# Mutating a minibinder against a TIGR04076 family protein

The starting design is a 77-residue minibinder, modelled with its first and third helices lying against the target, a TIGR04076 family protein.

Target: MRQVKITVLKKHFYADLADAYLTEGKAVGPCPLLEEGDTFTYEGGAEMPPGFCPWAWIDIYRGVSALSAGATYTPWNNRDGMQILCCTDGIRPVIFAIEAIKEKEY

Starting binder: SAYFAARNLQKIRSFKDFVLAVVEEAEGASDADRAEVERQARELLQRAEDNAEDEDVLAEVIQQLPRLHFDFMERNQ

The predicted pose of the binder on its target:
Amino acid sequence: MRQVKITVLKKHFYADLADAYLTEGKAVGPCPLLEEGDTFTYEGGAEMPPGFCPWAWIDIYRGVSALSAGATYTPWNNRDGMQILCCTDGIRPVIFAIEAIKEKEY
Amino acid sequence: SAYFAARNLQKIRSFKDFVLAVVEEAEGASDADRAEVERQARELLQRAEDNAEDEDVLAEVIQQLPRLHFDFMERNQ
């Protein structure tokens, strides 16, 4: 099993979709929980890293777990040991890179 | 909010169904282990449904379901 680094790559906010489909419109704003450049380390045991977003955690956990166990995605991805995922908020999605960084010893 | 609650309950229900499918397909697990994991997964969903507007409870359930899955897989590997 490998540790997995989670990086917030991008925050998106589609104000036009918010105004078209949400009761509060664009006033909801982008994700308030995470900032681009934030990093977190998954250390195993299905433990959400401290400070991560629980709503995104359930969205990406299966991808994190698979990568920790050695999943690969080439040739779609340009290298092994990583995956790009997002939370499932279609109005203000947060994009993550997840990267296998080292094997857990013992 | 009602939107937040409905969306996160859907995620929790979907993950519970994933856990039950994993438990059903695991060929090496005892019947007692399968039954206990199923009971715990259903209890977690029920707790979320009973407390749908409490974000702390939802966040707790969201963290506990992956642990339940991981622990089952680890002891049946």

From helix 1, binder R7 and K11 form salt bridges with target D89 and D59, respectively, while binder F15 covers target I58, Y61 and R62. From helix 3, binder L58, A59 and I62 gather around target W55, and binder R67 and F70 reach the target loop spanning G45 to E47.

Nothing here is measured: all structures and effects on binding come from computer prediction. Mutations are always in the binder, and each mutant is compared with the reference, the best design up to that point, initially the starting one.

## N8L+A59F

Does N8L+A59F help, hurt or leave binding unchanged? It is predicted to hurt badly. Binder N8 touches target W55 from helix 1, and binder A59 meets target P54 and W55 from helix 3. The mutant has no reliable placement on the target. Crowding around the tryptophan is plausible, but either mutation could be responsible.

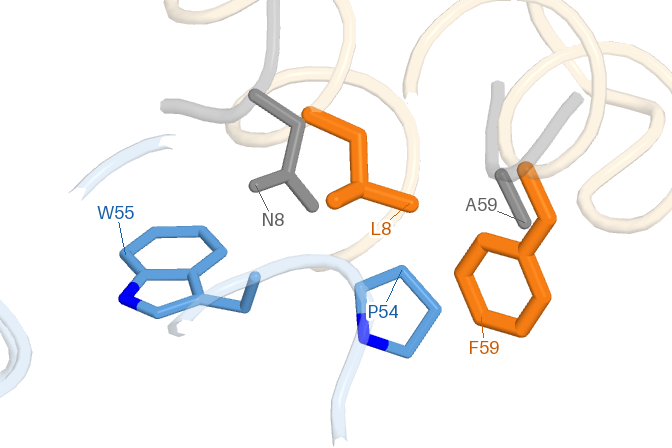
N8L+A59F beside target P54 and W55, with old side chains gray, new ones orange and target residues blue. Here and below, any dashes link polar atoms that lie close in one sampled model; the discussion ignores those that don't recur across predictions.

## A59S+I62Q

If we make A59S+I62Q, do we lose affinity? Yes, predicted affinity falls sharply. In the reference, both binder residues lie against target P54 and W55, and I62 also reaches target I58. The mutant cannot be positioned with confidence. Polar side chains probably suit this hydrophobic patch poorly, since burying them costs their hydrogen bonds to water.

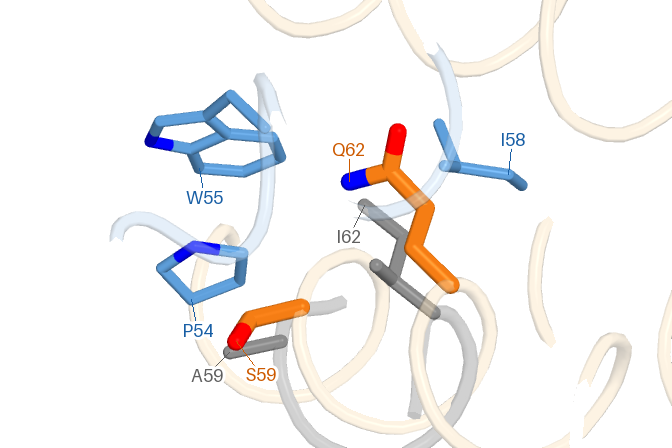
A59S+I62Q with target P54, W55 and I58.

## F15N

Should we keep or toss F15N? Keep it; modelled binding improves. The phenylalanine in helix 1 spans target I58, Y61 and R62, whereas asparagine retains only I58. Elsewhere, binder Y3, I12 and Q63 gain contacts with target T23, W55 and P54, respectively, while binder E55 leaves target W55. Removing the bulky ring may let the helices settle more favorably. This mutant becomes the reference.

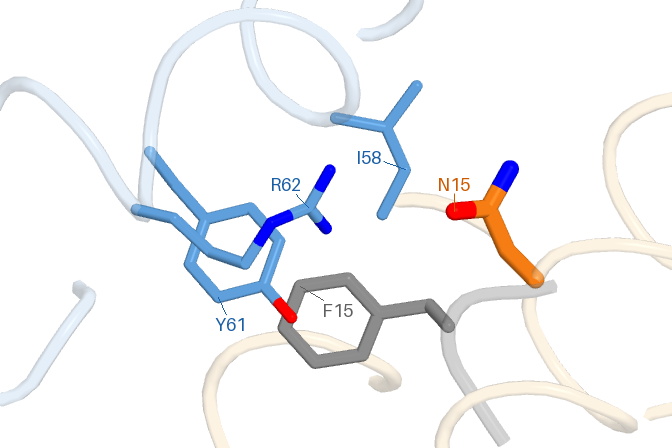
F15N with target I58, Y61 and R62.

## Y3N

True or false: Y3N would boost affinity. False; predicted affinity drops steeply. Binder Y3, near the start of helix 1, rests against target T23, and with asparagine there the complex has no dependable arrangement. The broad ring may steady this end of the helix in a way a short amide cannot.

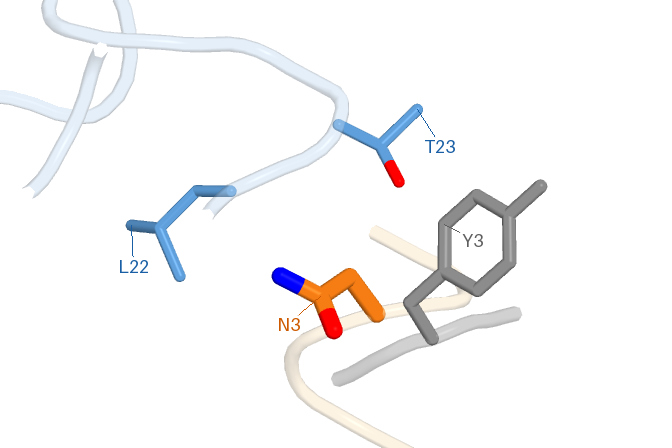
Y3N near target L22 and T23.

## K11S

Is a colleague right that K11S binds more poorly than the reference? Yes, the prediction is much poorer. Binder K11 forms a salt bridge with target D59, hydrogen-bonds to target T88 and the backbone of W55, and lies along target W55 and I58. Serine merely grazes W55, and binder Q63 loses target P54. Lysine's reach and charge both appear useful here.

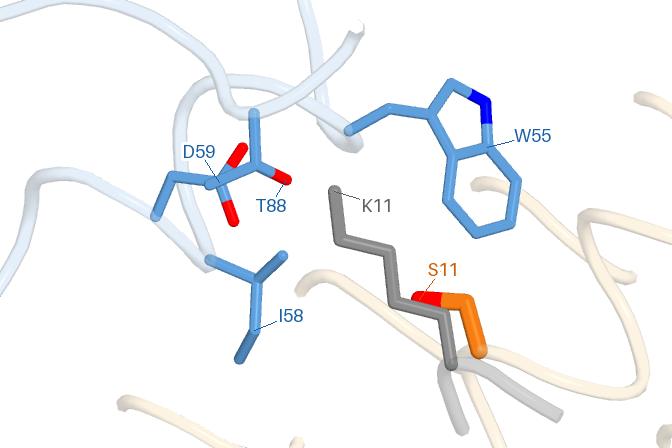
K11S with target W55, I58, D59 and T88.

## R7Y+L65F

Is R7Y+L65F helpful, harmful or neutral? It is very harmful to computed binding. Binder R7 pairs with target D89, while L65 in helix 3 only brushes target I58. No trustworthy binding position emerges for the mutant. Tyrosine cannot supply the salt bridge, though the added bulk at binder position 65 could also matter.

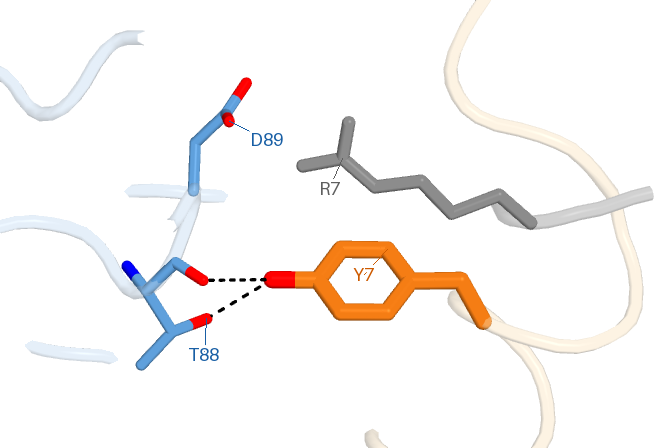
The R7Y mutation beside target T88 and D89.

## L58F

Does L58F cost us affinity? Yes, a large loss is predicted. Binder L58 sits against target W55, and the phenylalanine mutant has no convincing docked structure. Both side chains are hydrophobic, so the likely problem is shape: a rigid ring may not fit where the branched leucine does.

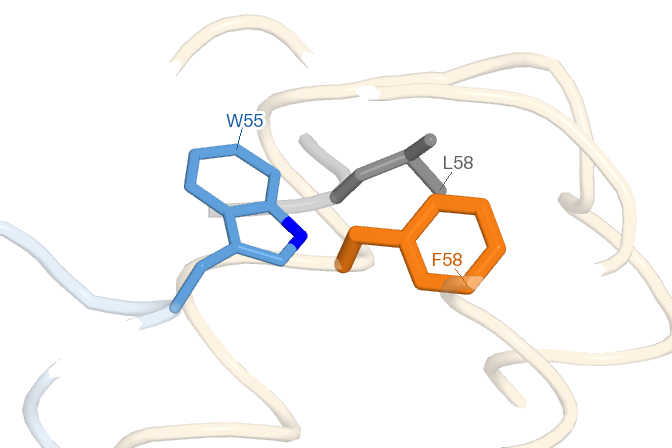
L58F next to target W55.

## R67K+F70H

For binding, is R67K+F70H one to keep or to toss? Keep it; predicted binding strengthens. In helix 3, lysine preserves arginine's contact and salt bridge with target E47, and histidine lies over target G45 and A46 as phenylalanine does. A more polar ring might suit this loop, but the unchanged contacts do not explain the gain, and neither mutation can be credited alone. The reference now carries F15N+R67K+F70H.

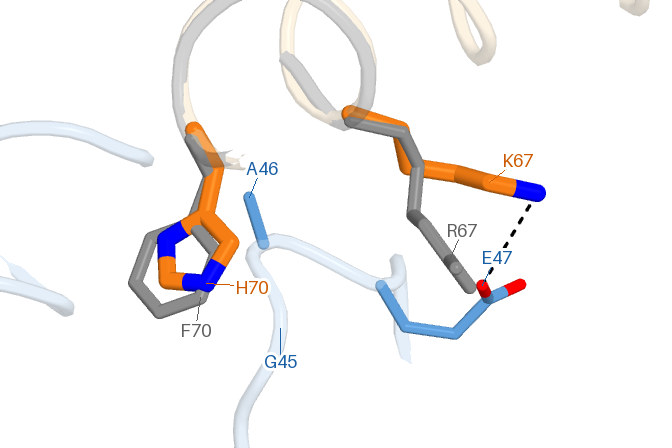
R67K+F70H along target G45, A46 and E47.

## I62Y+P66L

True or false: I62Y+P66L would strengthen binding. False; computed binding is far weaker. Binder I62 nestles among target P54, W55 and I58, and binder P66 meets target W57, I58 and Y61. The mutant's position is unresolved. Enlarging both residues, a turn apart, may hold helix 3 away from the target.

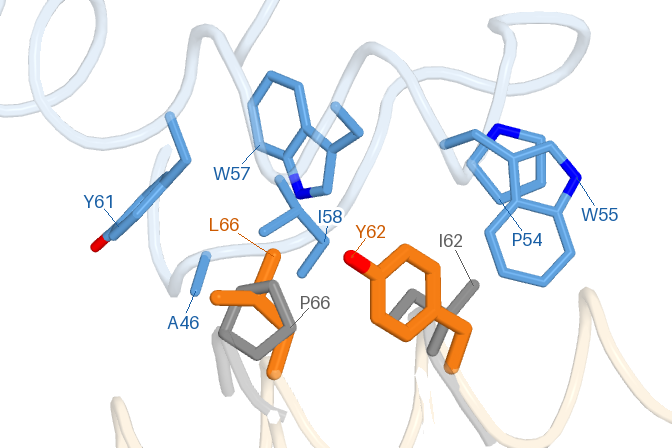
I62Y+P66L with target P54, W55, W57, I58 and Y61.

## A59V+I62S

A colleague expects A59V+I62S to bind more poorly; does the prediction agree? Yes, by a wide margin. Valine turns alanine's glancing contact with target P54 and W55 into a fuller one, but serine keeps only W55 and I58 of isoleucine's partners, losing P54.

Binder F4 gains target W55, and binder N15 hydrogen-bonds to target Y61. Meanwhile, binder K11, I12 and Q63 lose target I58, W55 and P54, respectively. The new contacts apparently cannot make up for the disturbed hydrophobic center.

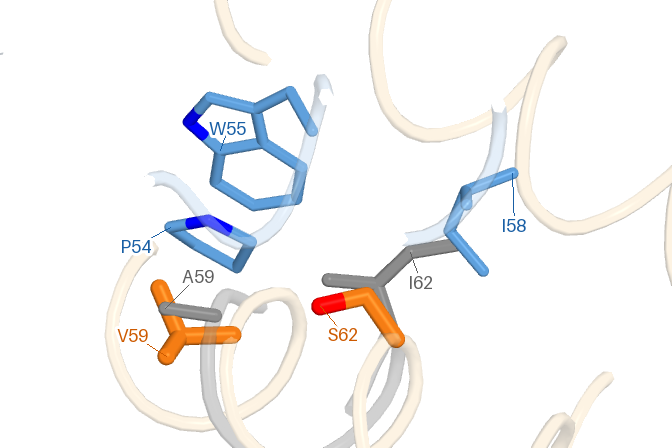
A59V+I62S with target P54, W55 and I58.

## K11D

How does K11D rate: better, worse or the same? Modelled binding is much worse. Aspartate touches target W55 but loses lysine's hydrogen bonds, its salt bridge to target D59 and its contact with target I58. Binder Y3 also leaves target T23 and E24, and binder Q63 leaves target P54. As with serine, reach and positive charge are gone, and repulsion from target D59 may add to the cost.

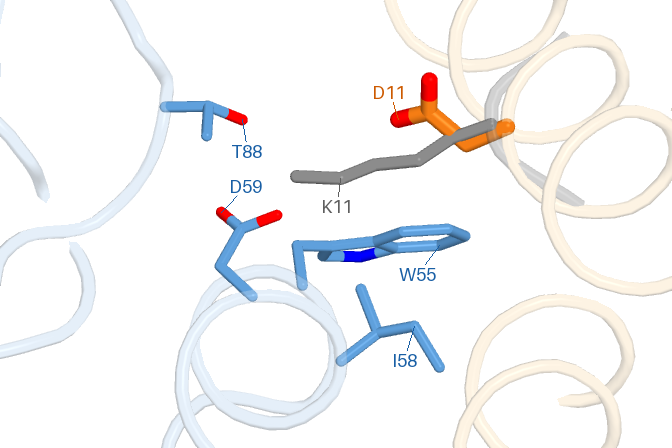
K11D with target W55, I58, D59 and T88.

## I62L+P66M

If we introduce I62L+P66M, does affinity fall? Yes, it is expected to fall a long way. The original binder residues together cover target P54, W55, W57, I58 and Y61, and their replacements yield no credible bound arrangement. Hydrophobicity alone seems insufficient: leucine branches differently from isoleucine, and methionine is much longer than proline.

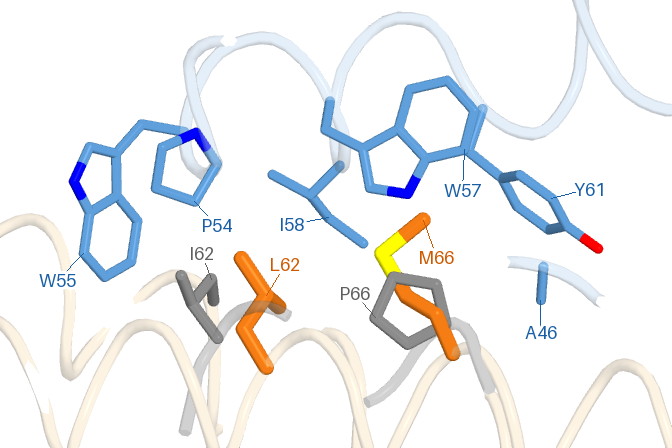
I62L+P66M with target P54, W55, W57, I58 and Y61.

## Q63D

Keep or toss Q63D? Toss it; predicted binding deteriorates severely. Binder Q63 extends from helix 3 to target M48 and P54, and the aspartate mutant cannot be reliably placed. Shortening the side chain and putting a charge beside these nonpolar residues could both be costly.

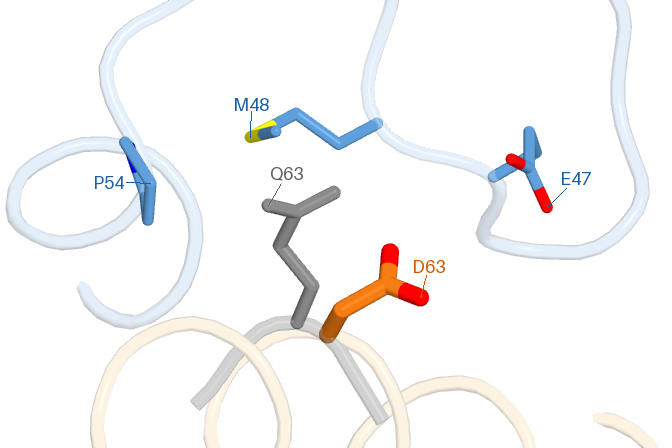
Q63D near target E47, M48 and P54.

## L58Y+A59Q

True or false: L58Y+A59Q would raise affinity. False; computed affinity drops greatly. Tyrosine adds target P54 to leucine's contact with W55, and glutamine engages P54, where alanine only skims both. Binder N8 and N15 gain hydrogen bonds to target W55 and Y61, respectively, and binder E55 returns to target W55.

However, binder K11 loses its hydrogen bond to the target W55 backbone, and binder Y3 leaves target T23 and E24. Extra bulk on helix 3 may be displacing helix 1.

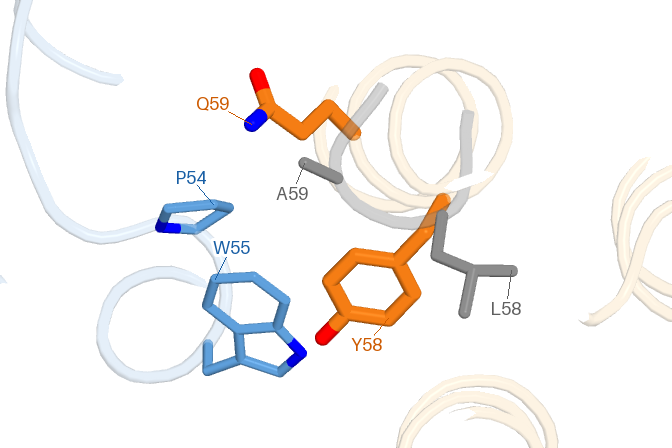
L58Y+A59Q beside target P54 and W55.

## H70S

Would you agree with a colleague that H70S binds less well than the reference? Yes, it is predicted to be weaker, though not drastically. Binder H70 covers target G45 and A46, while serine just skims A46. These small loop residues probably offer a surface that a ring covers better than a short side chain.

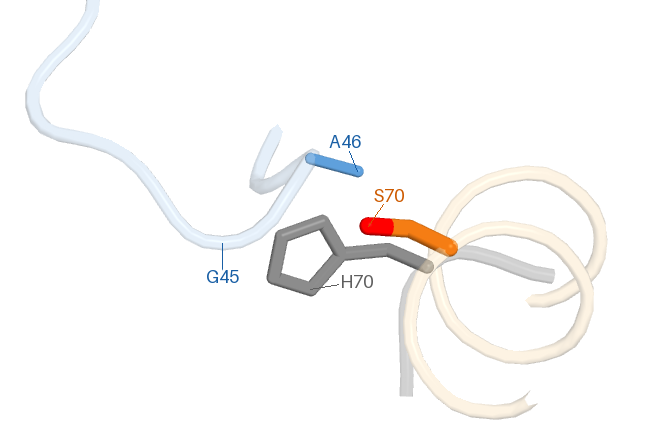
H70S beside target G45 and A46.

## F18W+P66L

Does F18W+P66L help, hurt or do neither? It hurts modelled binding heavily. Tryptophan in helix 1 keeps phenylalanine's contact with target R62. Leucine keeps proline's contacts with target W57 and Y61 but loses I58. Binder E55 gains target W55 as binder I12 loses it, and binder Y3 leaves target T23 and E24. The larger residues may shift the binder; every mutant replacing binder P66 fares badly, but always with a second mutation.

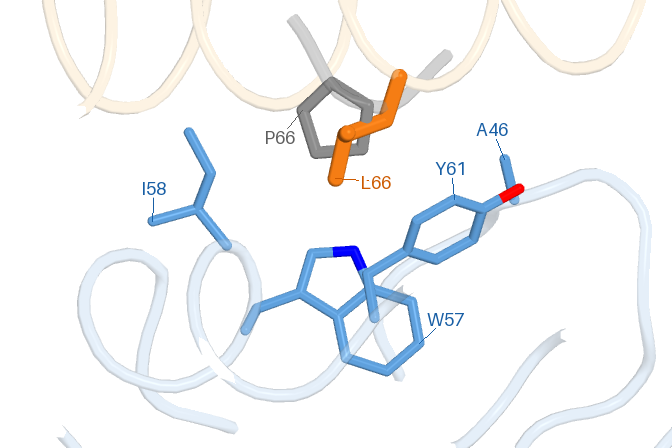
The P66L mutation with target A46, W57, I58 and Y61.

## N8K+K11Y

Do we give up affinity with N8K+K11Y? Yes, the predicted loss is large. Lysine at binder position 8 touches target W55, as asparagine does. Tyrosine at position 11 lies against target W55 and I58 and hydrogen-bonds to D59, but the salt bridge and the hydrogen bonds to target T88 and the W55 backbone disappear. Binder Q63 also loses target P54. A lysine one turn away apparently cannot stand in for binder K11.

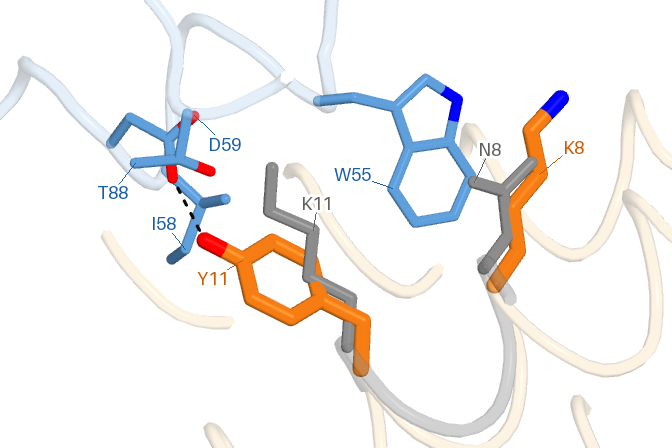
N8K+K11Y with target W55, I58, D59 and T88.

## Y3N+F18P

Is Y3N+F18P worth keeping, or should we toss it? Toss it; computed binding is far poorer. Binder Y3 meets target T23 and E24, and binder F18 meets target R62; neither replacement maintains a contact. Y3N is already costly alone in an earlier reference, and proline may additionally distort helix 1.

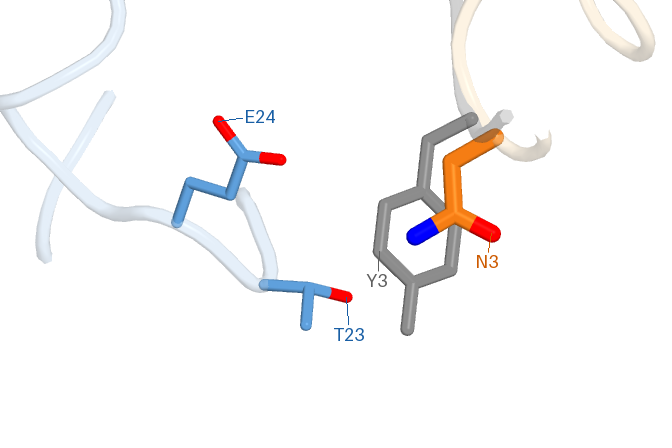
The Y3N mutation near target T23 and E24.

## What the target wants from a binder

The best design is F15N+R67K+F70H, with a confidently modelled interface and predicted binding far better than the starting design's.

Final binder: SAYFAARNLQKIRSNKDFVLAVVEEAEGASDADRAEVERQARELLQRAEDNAEDEDVLAEVIQQLPKLHHDFMERNQ

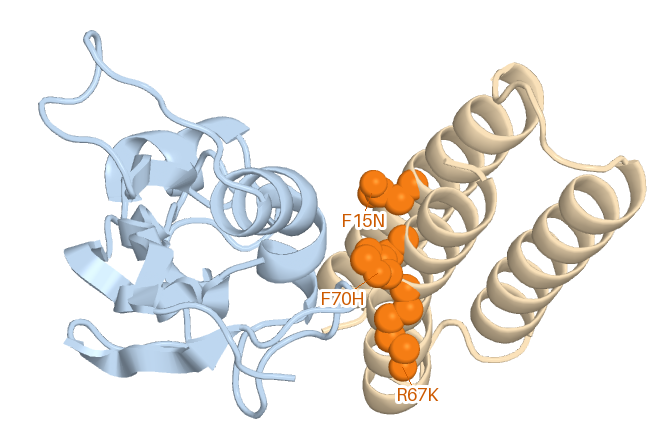
The whole final complex, with the target pale blue, the binder pale orange and side chains that differ from the start as orange spheres.

The predictions favor a close, largely nonpolar fit against target P54, W55, W57, I58 and Y61, supplied by binder I12, L58, I62 and P66, with a small residue at binder position 59. Binder N8 adds contact with target W55, the long, neutral Q63 reaches target M48 and P54, and binder H69 hydrogen-bonds to target Y61. At binder position 15, asparagine is preferred to phenylalanine.

Around this center, the favored design sets positive charges opposite target acids: binder R7 at D89, K67 at E47, and K11 at D59. The evidence is clearest for binder K11, which also hydrogen-bonds to target T88 and the W55 backbone. Rings cover the edges, with binder Y3 at target T23 and E24, binder F18 at target R62, and binder H70 at target G45 and A46.

The predictions argue against replacing binder K11, shrinking the rings at positions 3 and 70, or putting an aromatic at 58 or aspartate at 63. They also discourage added bulk or polarity at binder positions 59 and 62 and longer side chains at 66, although that evidence comes only from paired mutations.